# Mutating a Minibinder Against an Aminoglycoside Acetyltransferase

The target is aminoglycoside N(6')-acetyltransferase type 1, a bacterial enzyme that inactivates aminoglycoside antibiotics. The binding site combines an exposed strand near its N-terminus, an adjacent helix and nearby loops.

Target sequence: MTTAPHPPAFEIRVARVGDAPEISRLLAELRHPTSAESIASRWAAWSAEGNSALAAACPDGTLLGVATLHRTIVLHRPRPVGRITVLVVDERYRGRGIGRALVAAAESALAAAGCGLLEITSNLRLVEAHAFYEHLGYARSSFRFVKELA

Starting binder, 79 residues: DDDDDDLSAASRAAIRALVRRAGRRAAEAFGLPNPPDNMRFDRRNRLLIYRDPNGEVRYFPVEFRLTPEEHRRFLRALR

The two are predicted to dock like this:
């Protein structure tokens, strides 16, 4: 198997509301498009509920990927639980280590925030997503049941 | 058994040189002081972690290849 060439130079930083147009573009890859205006309008309330995001950003501000994170206190554990709730990498740059770097940064940031456990709660329908997290040391621990309410 | 660090001094020096080079490249690409005062290398995650003067944390992945033996030794050197 061949590996992809080196990715463009990028940093991983806390995403800002000004990133909404690029986040909107990336979220469209998840077949759930959300406008930049909708993202921006919900940003403050979303952030206040323990949410944040990390962006893999080029020097010119172009985003190569984004991870949304959640931190919450739960009654049955002594330390907060961190979650990666969305992970998306620009399809043109997949296979170049960007997703791995985003997860590594998320782990570092959530550990620094006092989290003792990290969960993946993003959609894991694809086998490739499964193998990706297992290679990063995550273990499957449970099934998720869903029900839509009226 | 006081098996100290399994990594040779030469291997540790090579890894440090790669990390320094990665730090300079990140600083050049993103306009940071090189080397920045607040940059730290997270060996397990292979990230350079920089705290800017405003307190924002920025991460720069470090890519390097190790032989299987070097990788084993590198992991043992981590605390």
């Amino acid at each position: 198997m061949t590996t992809a060439p080196h990715p463009p130079a990028f940093e991983i930083r806390v995403a800002r509301v000004g990133d909404a147009p690029e986040i909107s573009r990336l979220l469209a890859e998840l077949r759930h498009p959300t406008s930049a205006e909708s993202i921006a309008s919900r940003w403050a309330a979303w952030s206040a509920e323990g949410n944040s995001a990390l962006a893999a950003a080029c020097p010119d501000g172009t985003l190569l990927g984004v991870a949304t994170l959640h931190r919450t206190i739960v009654l049955h554990r002594p330390r907060p639980v961190g979650r990666i709730t969305v992970l998306v990498v620009d399809e043109r740059y997949r296979g170049r280590g960007i997703g791995r770097a985003l997860v590594a940064a998320a782990e570092s940031a959530l550990a620094a925030a006092g989290c003792g456990l990290l969960e993946i709660t993003s959609n894991l329908r694809l086998v490739e997503a499964h193998a990706f997290y297992e290679h990063l040391g995550y273990a499957r621990s449970s099934f998720r049941f869903v029900k839509e309410l009226a | 058994d006081d098996d100290d660090d399994d990594l040779s001094a030469a291997s540790r020096a090579a890894i440090r040189a790669l990390v320094r080079r990665a730090g300079r490249r990140a600083a050049e690409a993103f306009g940071l002081p090189n080397p920045p005062d607040n940059m730290r290398f997270d060996r397990r995650n292979r990230l350079l972690i920089y705290r800017d003067p405003n307190g924002e944390v920025r991460y720069f992945p470090v890519e390097f290849r190790l032989t299987p033996e070097e990788h084993r030794r590198f992991l043992r050197a981590l605390r």

All structures and binding effects here are computational predictions, with no experimental measurement behind them.

In the starting model, the binder's third strand lies along target residues F10 to R16. Binder Y59 hydrogen-bonds backbone to backbone with target I12 and rests against I12 and A105. Each round makes one mutation in the template, the best binder so far.

## Round 1: L47W

L47, in the binder's second strand, rests on target A104 and A105. Tryptophan here is disfavored by the calculation. It keeps both contacts and reaches target A101, which binder P61 loses. Binder E56 and Y59 gain hydrogen bonds to the target's V14 backbone and S108, respectively, but the bulky ring may disturb the fit against the helix.

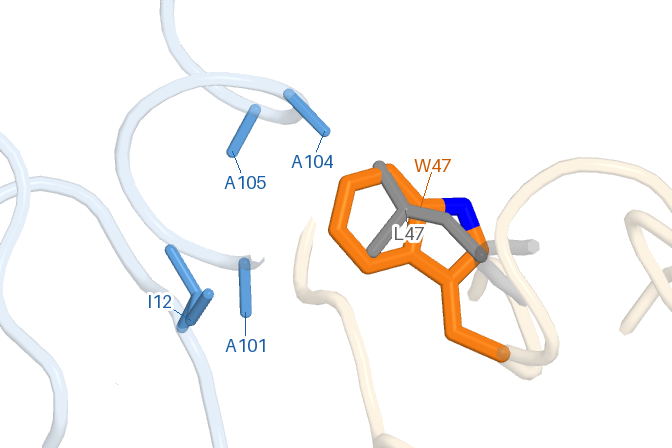
L47W near target A101, A104 and A105, with the old side chain gray, the new one orange and target residues blue. Throughout, dashed lines are the polar contacts of just the one model drawn; only those that persist from model to model count as bonds in the text.

## Round 2: P61M

P61, in the binder's third strand, touches target F10 and A101. Methionine is predicted to be harmless. It retains both contacts and adds target G97, suggesting that either nonpolar side chain can cover this patch. The template keeps proline.

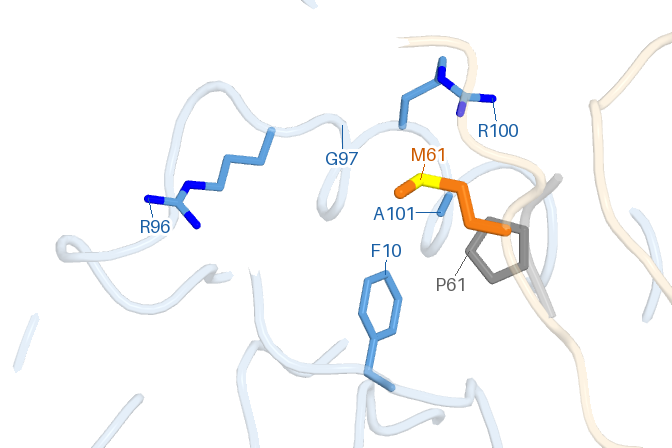
P61M with target F10, G97 and A101.

## Round 3: R58K

Binder R58, also in the third strand, forms a salt bridge with target E11. Lysine leaves the score essentially unchanged. It lies against E11 and preserves the bridge, as expected of another long, positive side chain. Arginine stays.

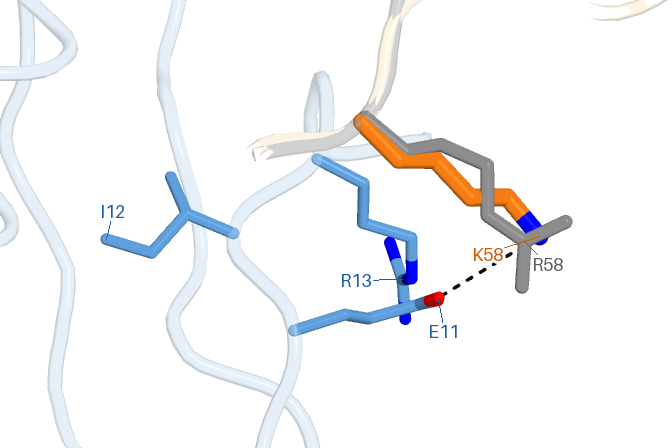
R58K with target E11, I12 and R13.

## Round 4: F30Y

F30, in the binder's first helix, nestles among target F10, E11, C58 and P59. Tyrosine is inferior by the score. It keeps these contacts and hydrogen-bonds to the backbone of target E11 and A57. Those bonds may not repay the cost of removing water from the hydroxyl.

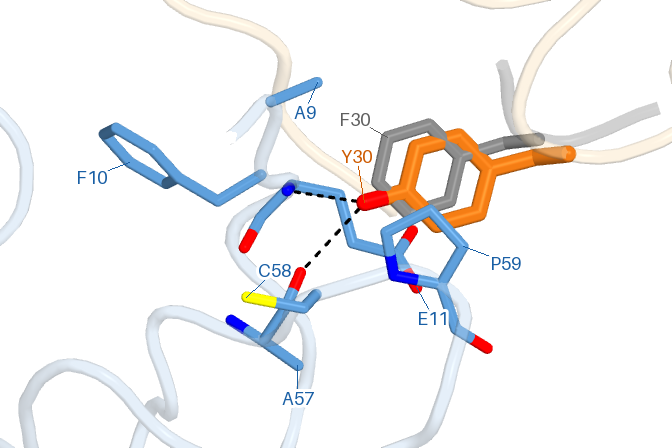
F30Y with target F10, E11, A57, C58 and P59.

## Round 5: F30A

Alanine now replaces the same binder ring, which sits against target F10, E11, C58 and P59. The mutation is predicted to impair binding. A30 makes no lasting contact, so the packing is probably lost with nothing to compensate.

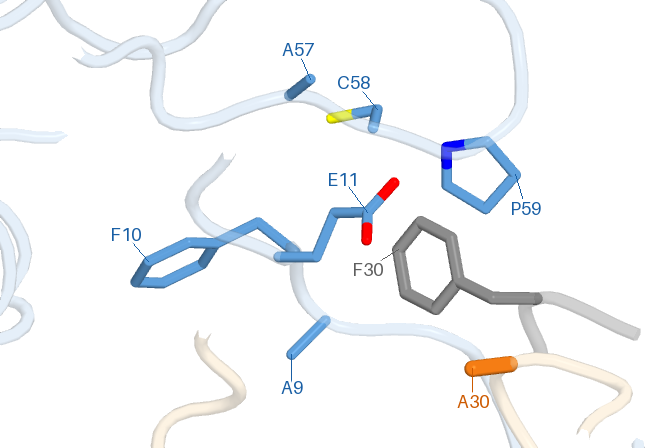
F30A with target F10, E11, C58 and P59.

## Round 6: L47A

Binder L47, the leucine on target A104 and A105, becomes alanine. The calculation disfavors it. A47 no longer holds contact with the helix, and although binder F64 gains target F10, R96 and G97, this apparently does not make up for the gap.

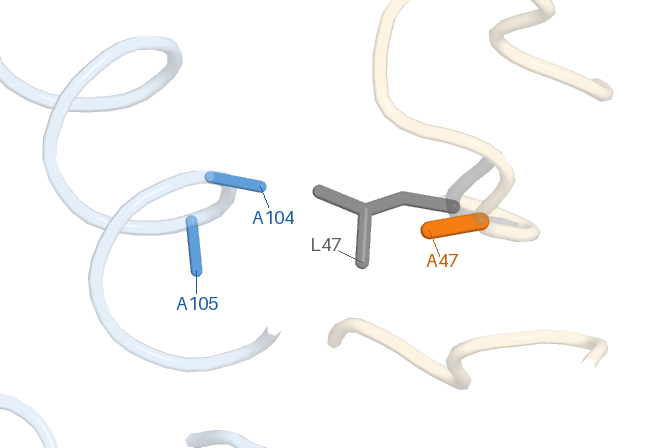
L47A with target A104 and A105.

## Round 7: A29M

A29, in the binder's first helix, only grazes target A9 and P59. Methionine is about equal by the score and is not retained. It settles against A9, but this peripheral contact seems to add little.

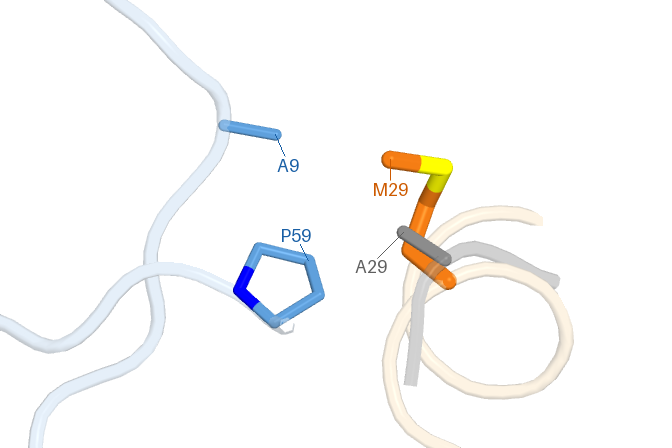
A29M with target A9 and P59.

## Round 8: E56S

E56, in the binder's third strand, pairs its charge with target R16. Serine is predicted to impair binding severely. The model no longer places the binder reliably. Short, neutral serine cannot form the salt bridge, which may help anchor this end of the strand.

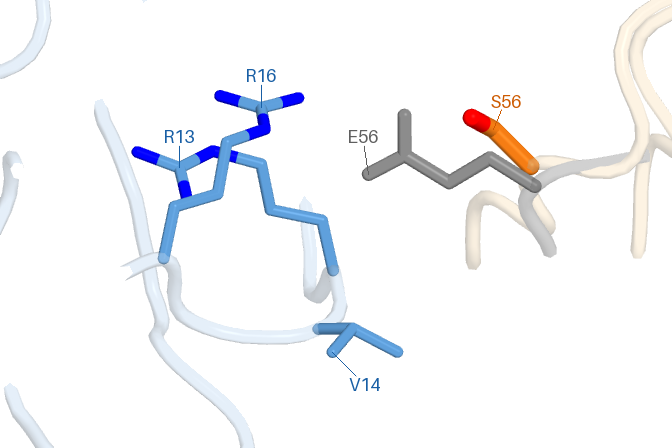
E56S laid onto the template's pose, with target R13, V14 and R16.

## Round 9: S11A

Binder S11, in the first helix, has no persistent contact with the target. Alanine is predicted to be neutral. It makes no contact either, which probably explains the indifference, and serine stays.

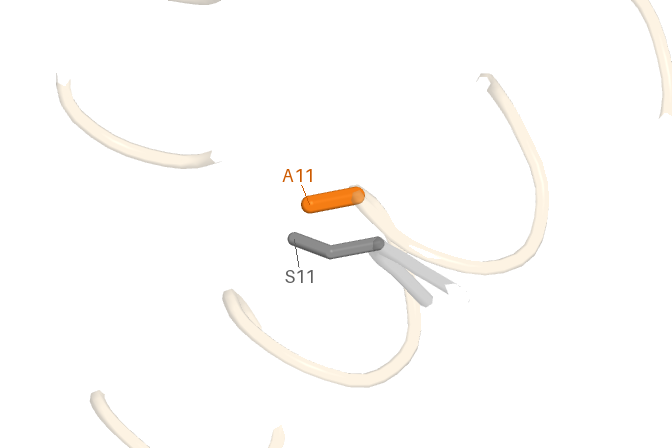
S11A, with no target residue close enough to draw.

## Round 10: R58Y

Tyrosine replaces binder R58, the salt-bridge partner of target E11. The variant is inferior by the score. Y58 lies against target E11 and R13 and hydrogen-bonds to R16, while binder D42 bonds to target S108. The ring may suit this charged surface poorly because it leaves E11 without a polar partner at this position.

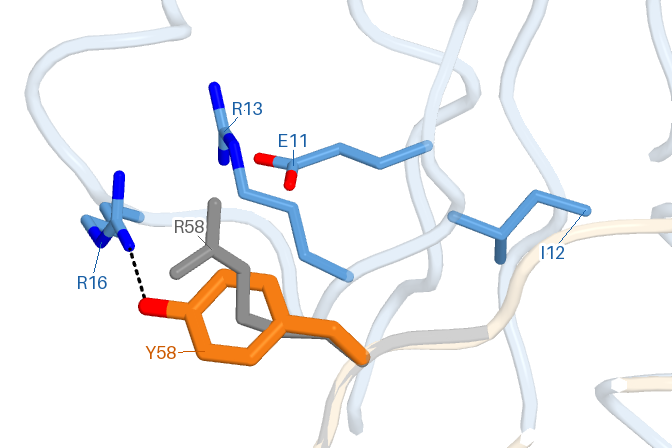
R58Y with target E11, R13 and R16.

## Round 11: F60K

F60, in the binder's third strand, leans on target E11. Lysine is strongly disfavored by the calculation. No dependable pose emerges, even though lysine might have paired with the glutamate. The ring may supply packing, or support the binder's own fold, in a way a flexible, charged chain cannot.

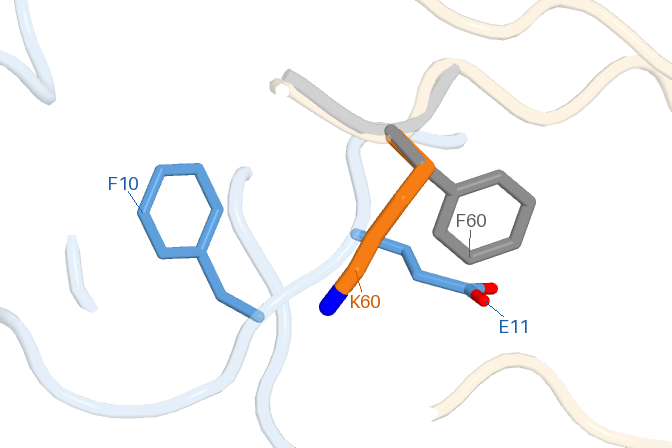
F60K with target F10 and E11.

## Round 12: H71R

H71, in the binder's second helix, makes no sustained contact with the target. Arginine is predicted to be harmless but brings no gain. It too stays clear of the interface, and the template is unchanged.

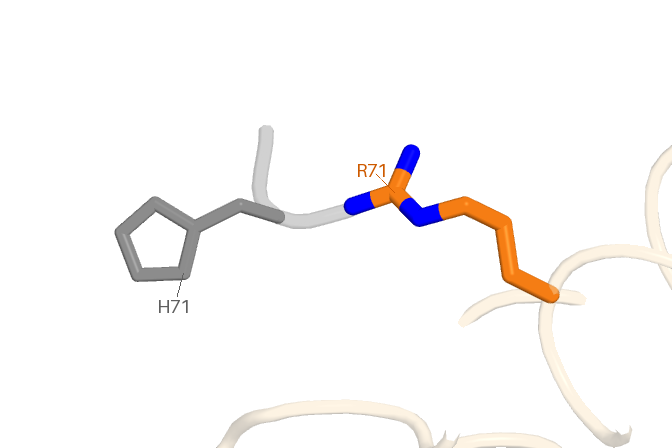
H71R, with the old binder laid onto the new pose and no target residue close enough to draw.

## Round 13: R58N

Binder R58, bridged to target E11, becomes asparagine. The calculation rates the two about equally, so arginine stays. N58 hydrogen-bonds to E11, suggesting that a polar partner can suffice without a charge. Other changes complicate that reading: binder D42, E63 and F64 gain target S108, R100 and P7, respectively, while binder F30 loses target C58.

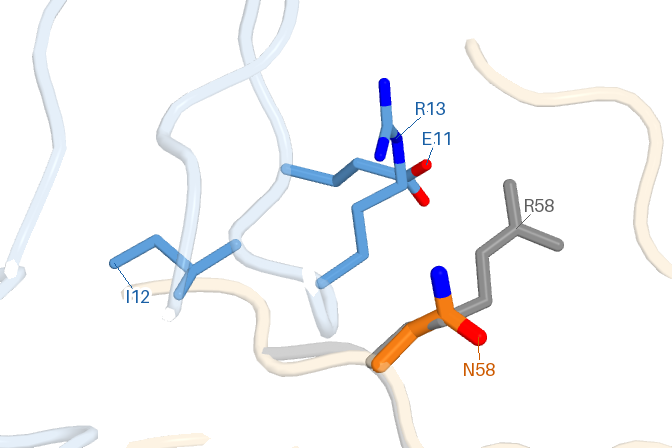
R58N with target E11, I12 and R13.

## Round 14: F30D

Aspartate replaces binder F30 at the patch formed by target F10, E11, C58 and P59. The score is essentially unchanged, and phenylalanine stays. D30 gives up the packing and sits near the like-charged E11, but the pose shifts. Binder D42 bonds to target S108, R58 rests on target E11, and E63 forms a salt bridge with target R100. These gains may offset the loss, so the result is no evidence that the patch suits an acid.

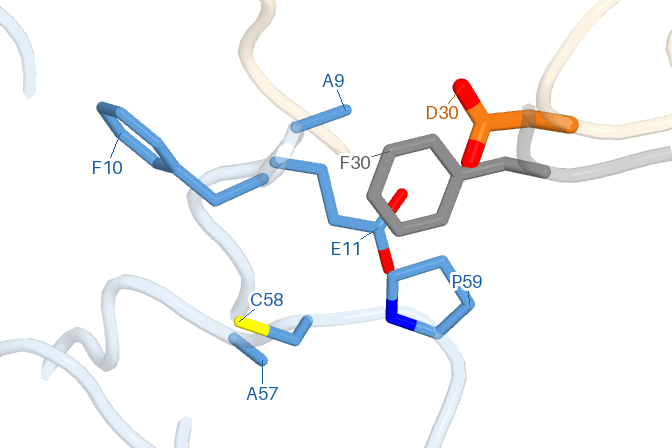
F30D with target F10, E11, C58 and P59.

## Round 15: N45R

N45, in the loop before the binder's second strand, touches target A104. Arginine is predicted to improve binding, and this variant becomes the template. R45 extends over target A104, E107 and S108, forms a salt bridge with E107, and hydrogen-bonds through its backbone to R100. Binder R46 also comes to rest on target R100. Length and positive charge together probably suit this helix, with its small side chains beside a glutamate.

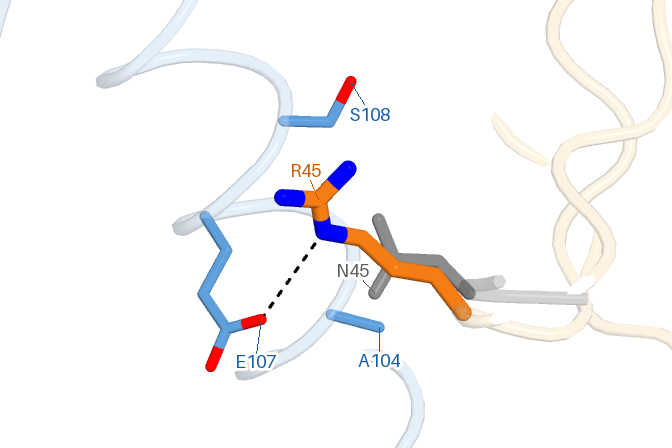
N45R with target A104, E107 and S108.

## Round 16: F30R

In the new template, binder F30 touches target A9, F10, E11, C58 and P59. Arginine is predicted to be very harmful. R30 finds no stable contact, even with E11, and binder R45 loses its backbone bond to target R100. The ring's packing is apparently lost without the compensation seen with aspartate.

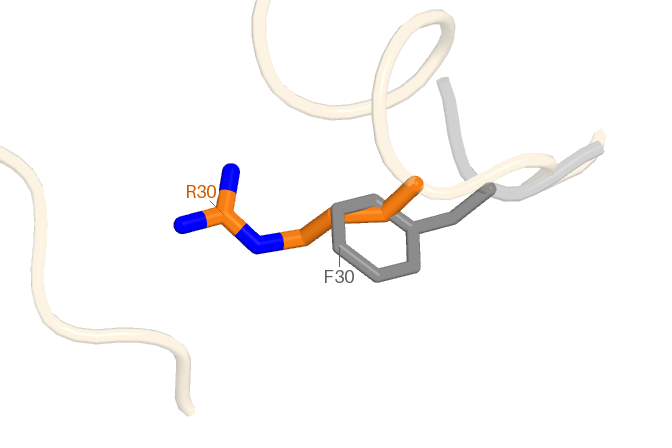
F30R, with the old binder laid onto the new pose and no target residue close enough to draw.

## Round 17: R25A

Binder R25, in the first helix, does not steadily engage the target. Alanine makes no real difference to the score and is not kept. It also lacks contacts, so this charge seems to matter little to the interface.

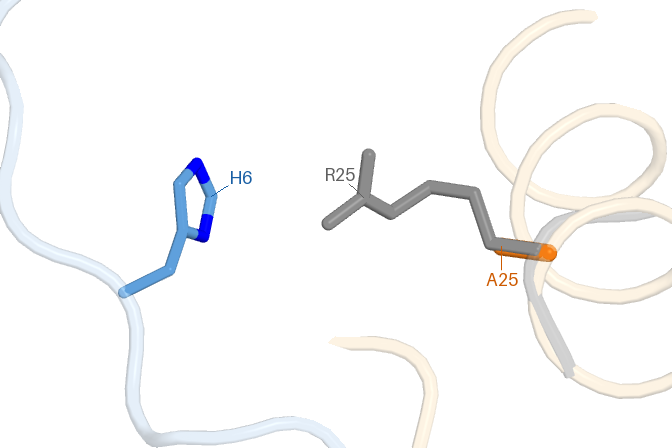
R25A with target H6.

## Round 18: L47G

Glycine removes the side chain of binder L47, which covers target A104 and A105. The variant is far inferior by the score. Its placement becomes uncertain, perhaps because glycine both removes packing and loosens the strand. With tryptophan and alanine also disfavored, leucine appears well sized for this spot.

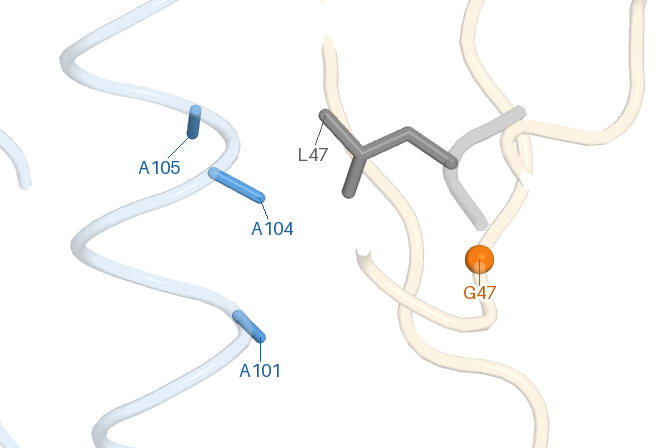
L47G laid onto the template's pose, with target A101, A104 and A105.

## Round 19: R65Y

R65, in the loop after the binder's third strand, has no lasting target contact. Tyrosine is favored by the calculation and joins the template. Y65 hydrogen-bonds to the backbone of target F10, while binder F64 gains contact with target P7, F10 and R96. The new bond may hold the loop where its neighboring ring can pack.

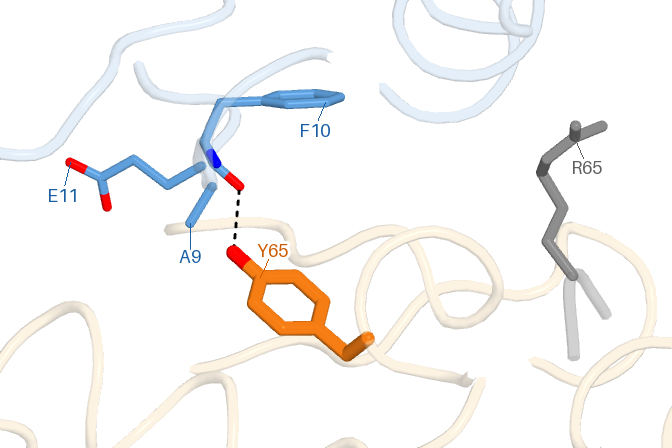
R65Y, with the old binder laid onto the new pose, near target A9, F10 and E11.

## What the predictions favor

The best design carries N45R and R65Y. It is far superior to the starting binder by the score, and its interface is modelled with confidence.

Final sequence: DDDDDDLSAASRAAIRALVRRAGRRAAEAFGLPNPPDNMRFDRRRRLLIYRDPNGEVRYFPVEFYLTPEEHRRFLRALR

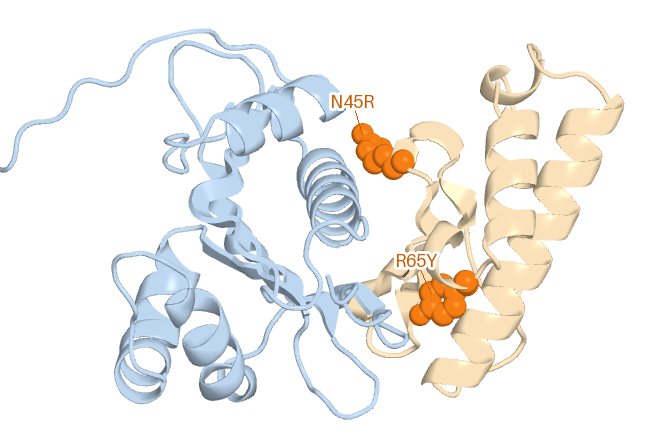
The final complex, with the target pale blue, the binder pale orange and the mutated side chains as orange spheres.

Along the target's strand, the predictions favor an acid at binder position 56 facing R16, an aromatic ring at 60, and a polar partner for E11 at 58, where arginine, lysine and asparagine all serve. Binder Y59 provides backbone pairing with target I12, though it is never mutated.

Against the target's helix, they favor a medium-sized hydrophobic residue at binder position 47 and a long, positive one at 45 to reach E107. In the final model, binder E63 also pairs with target R100.

Around target F10, they favor phenylalanine at binder position 30, proline or methionine at 61, and tyrosine at 65, with F64 packing nearby.

The mutations to avoid most are those that remove the acid at binder position 56, put a positive charge at 30 or 60, or strip 47 to glycine. Alanine at 30 or 47, tyrosine at 30 or 58, and tryptophan at 47 are also disfavored. The last three add contacts, so a new contact alone does not mean better predicted binding.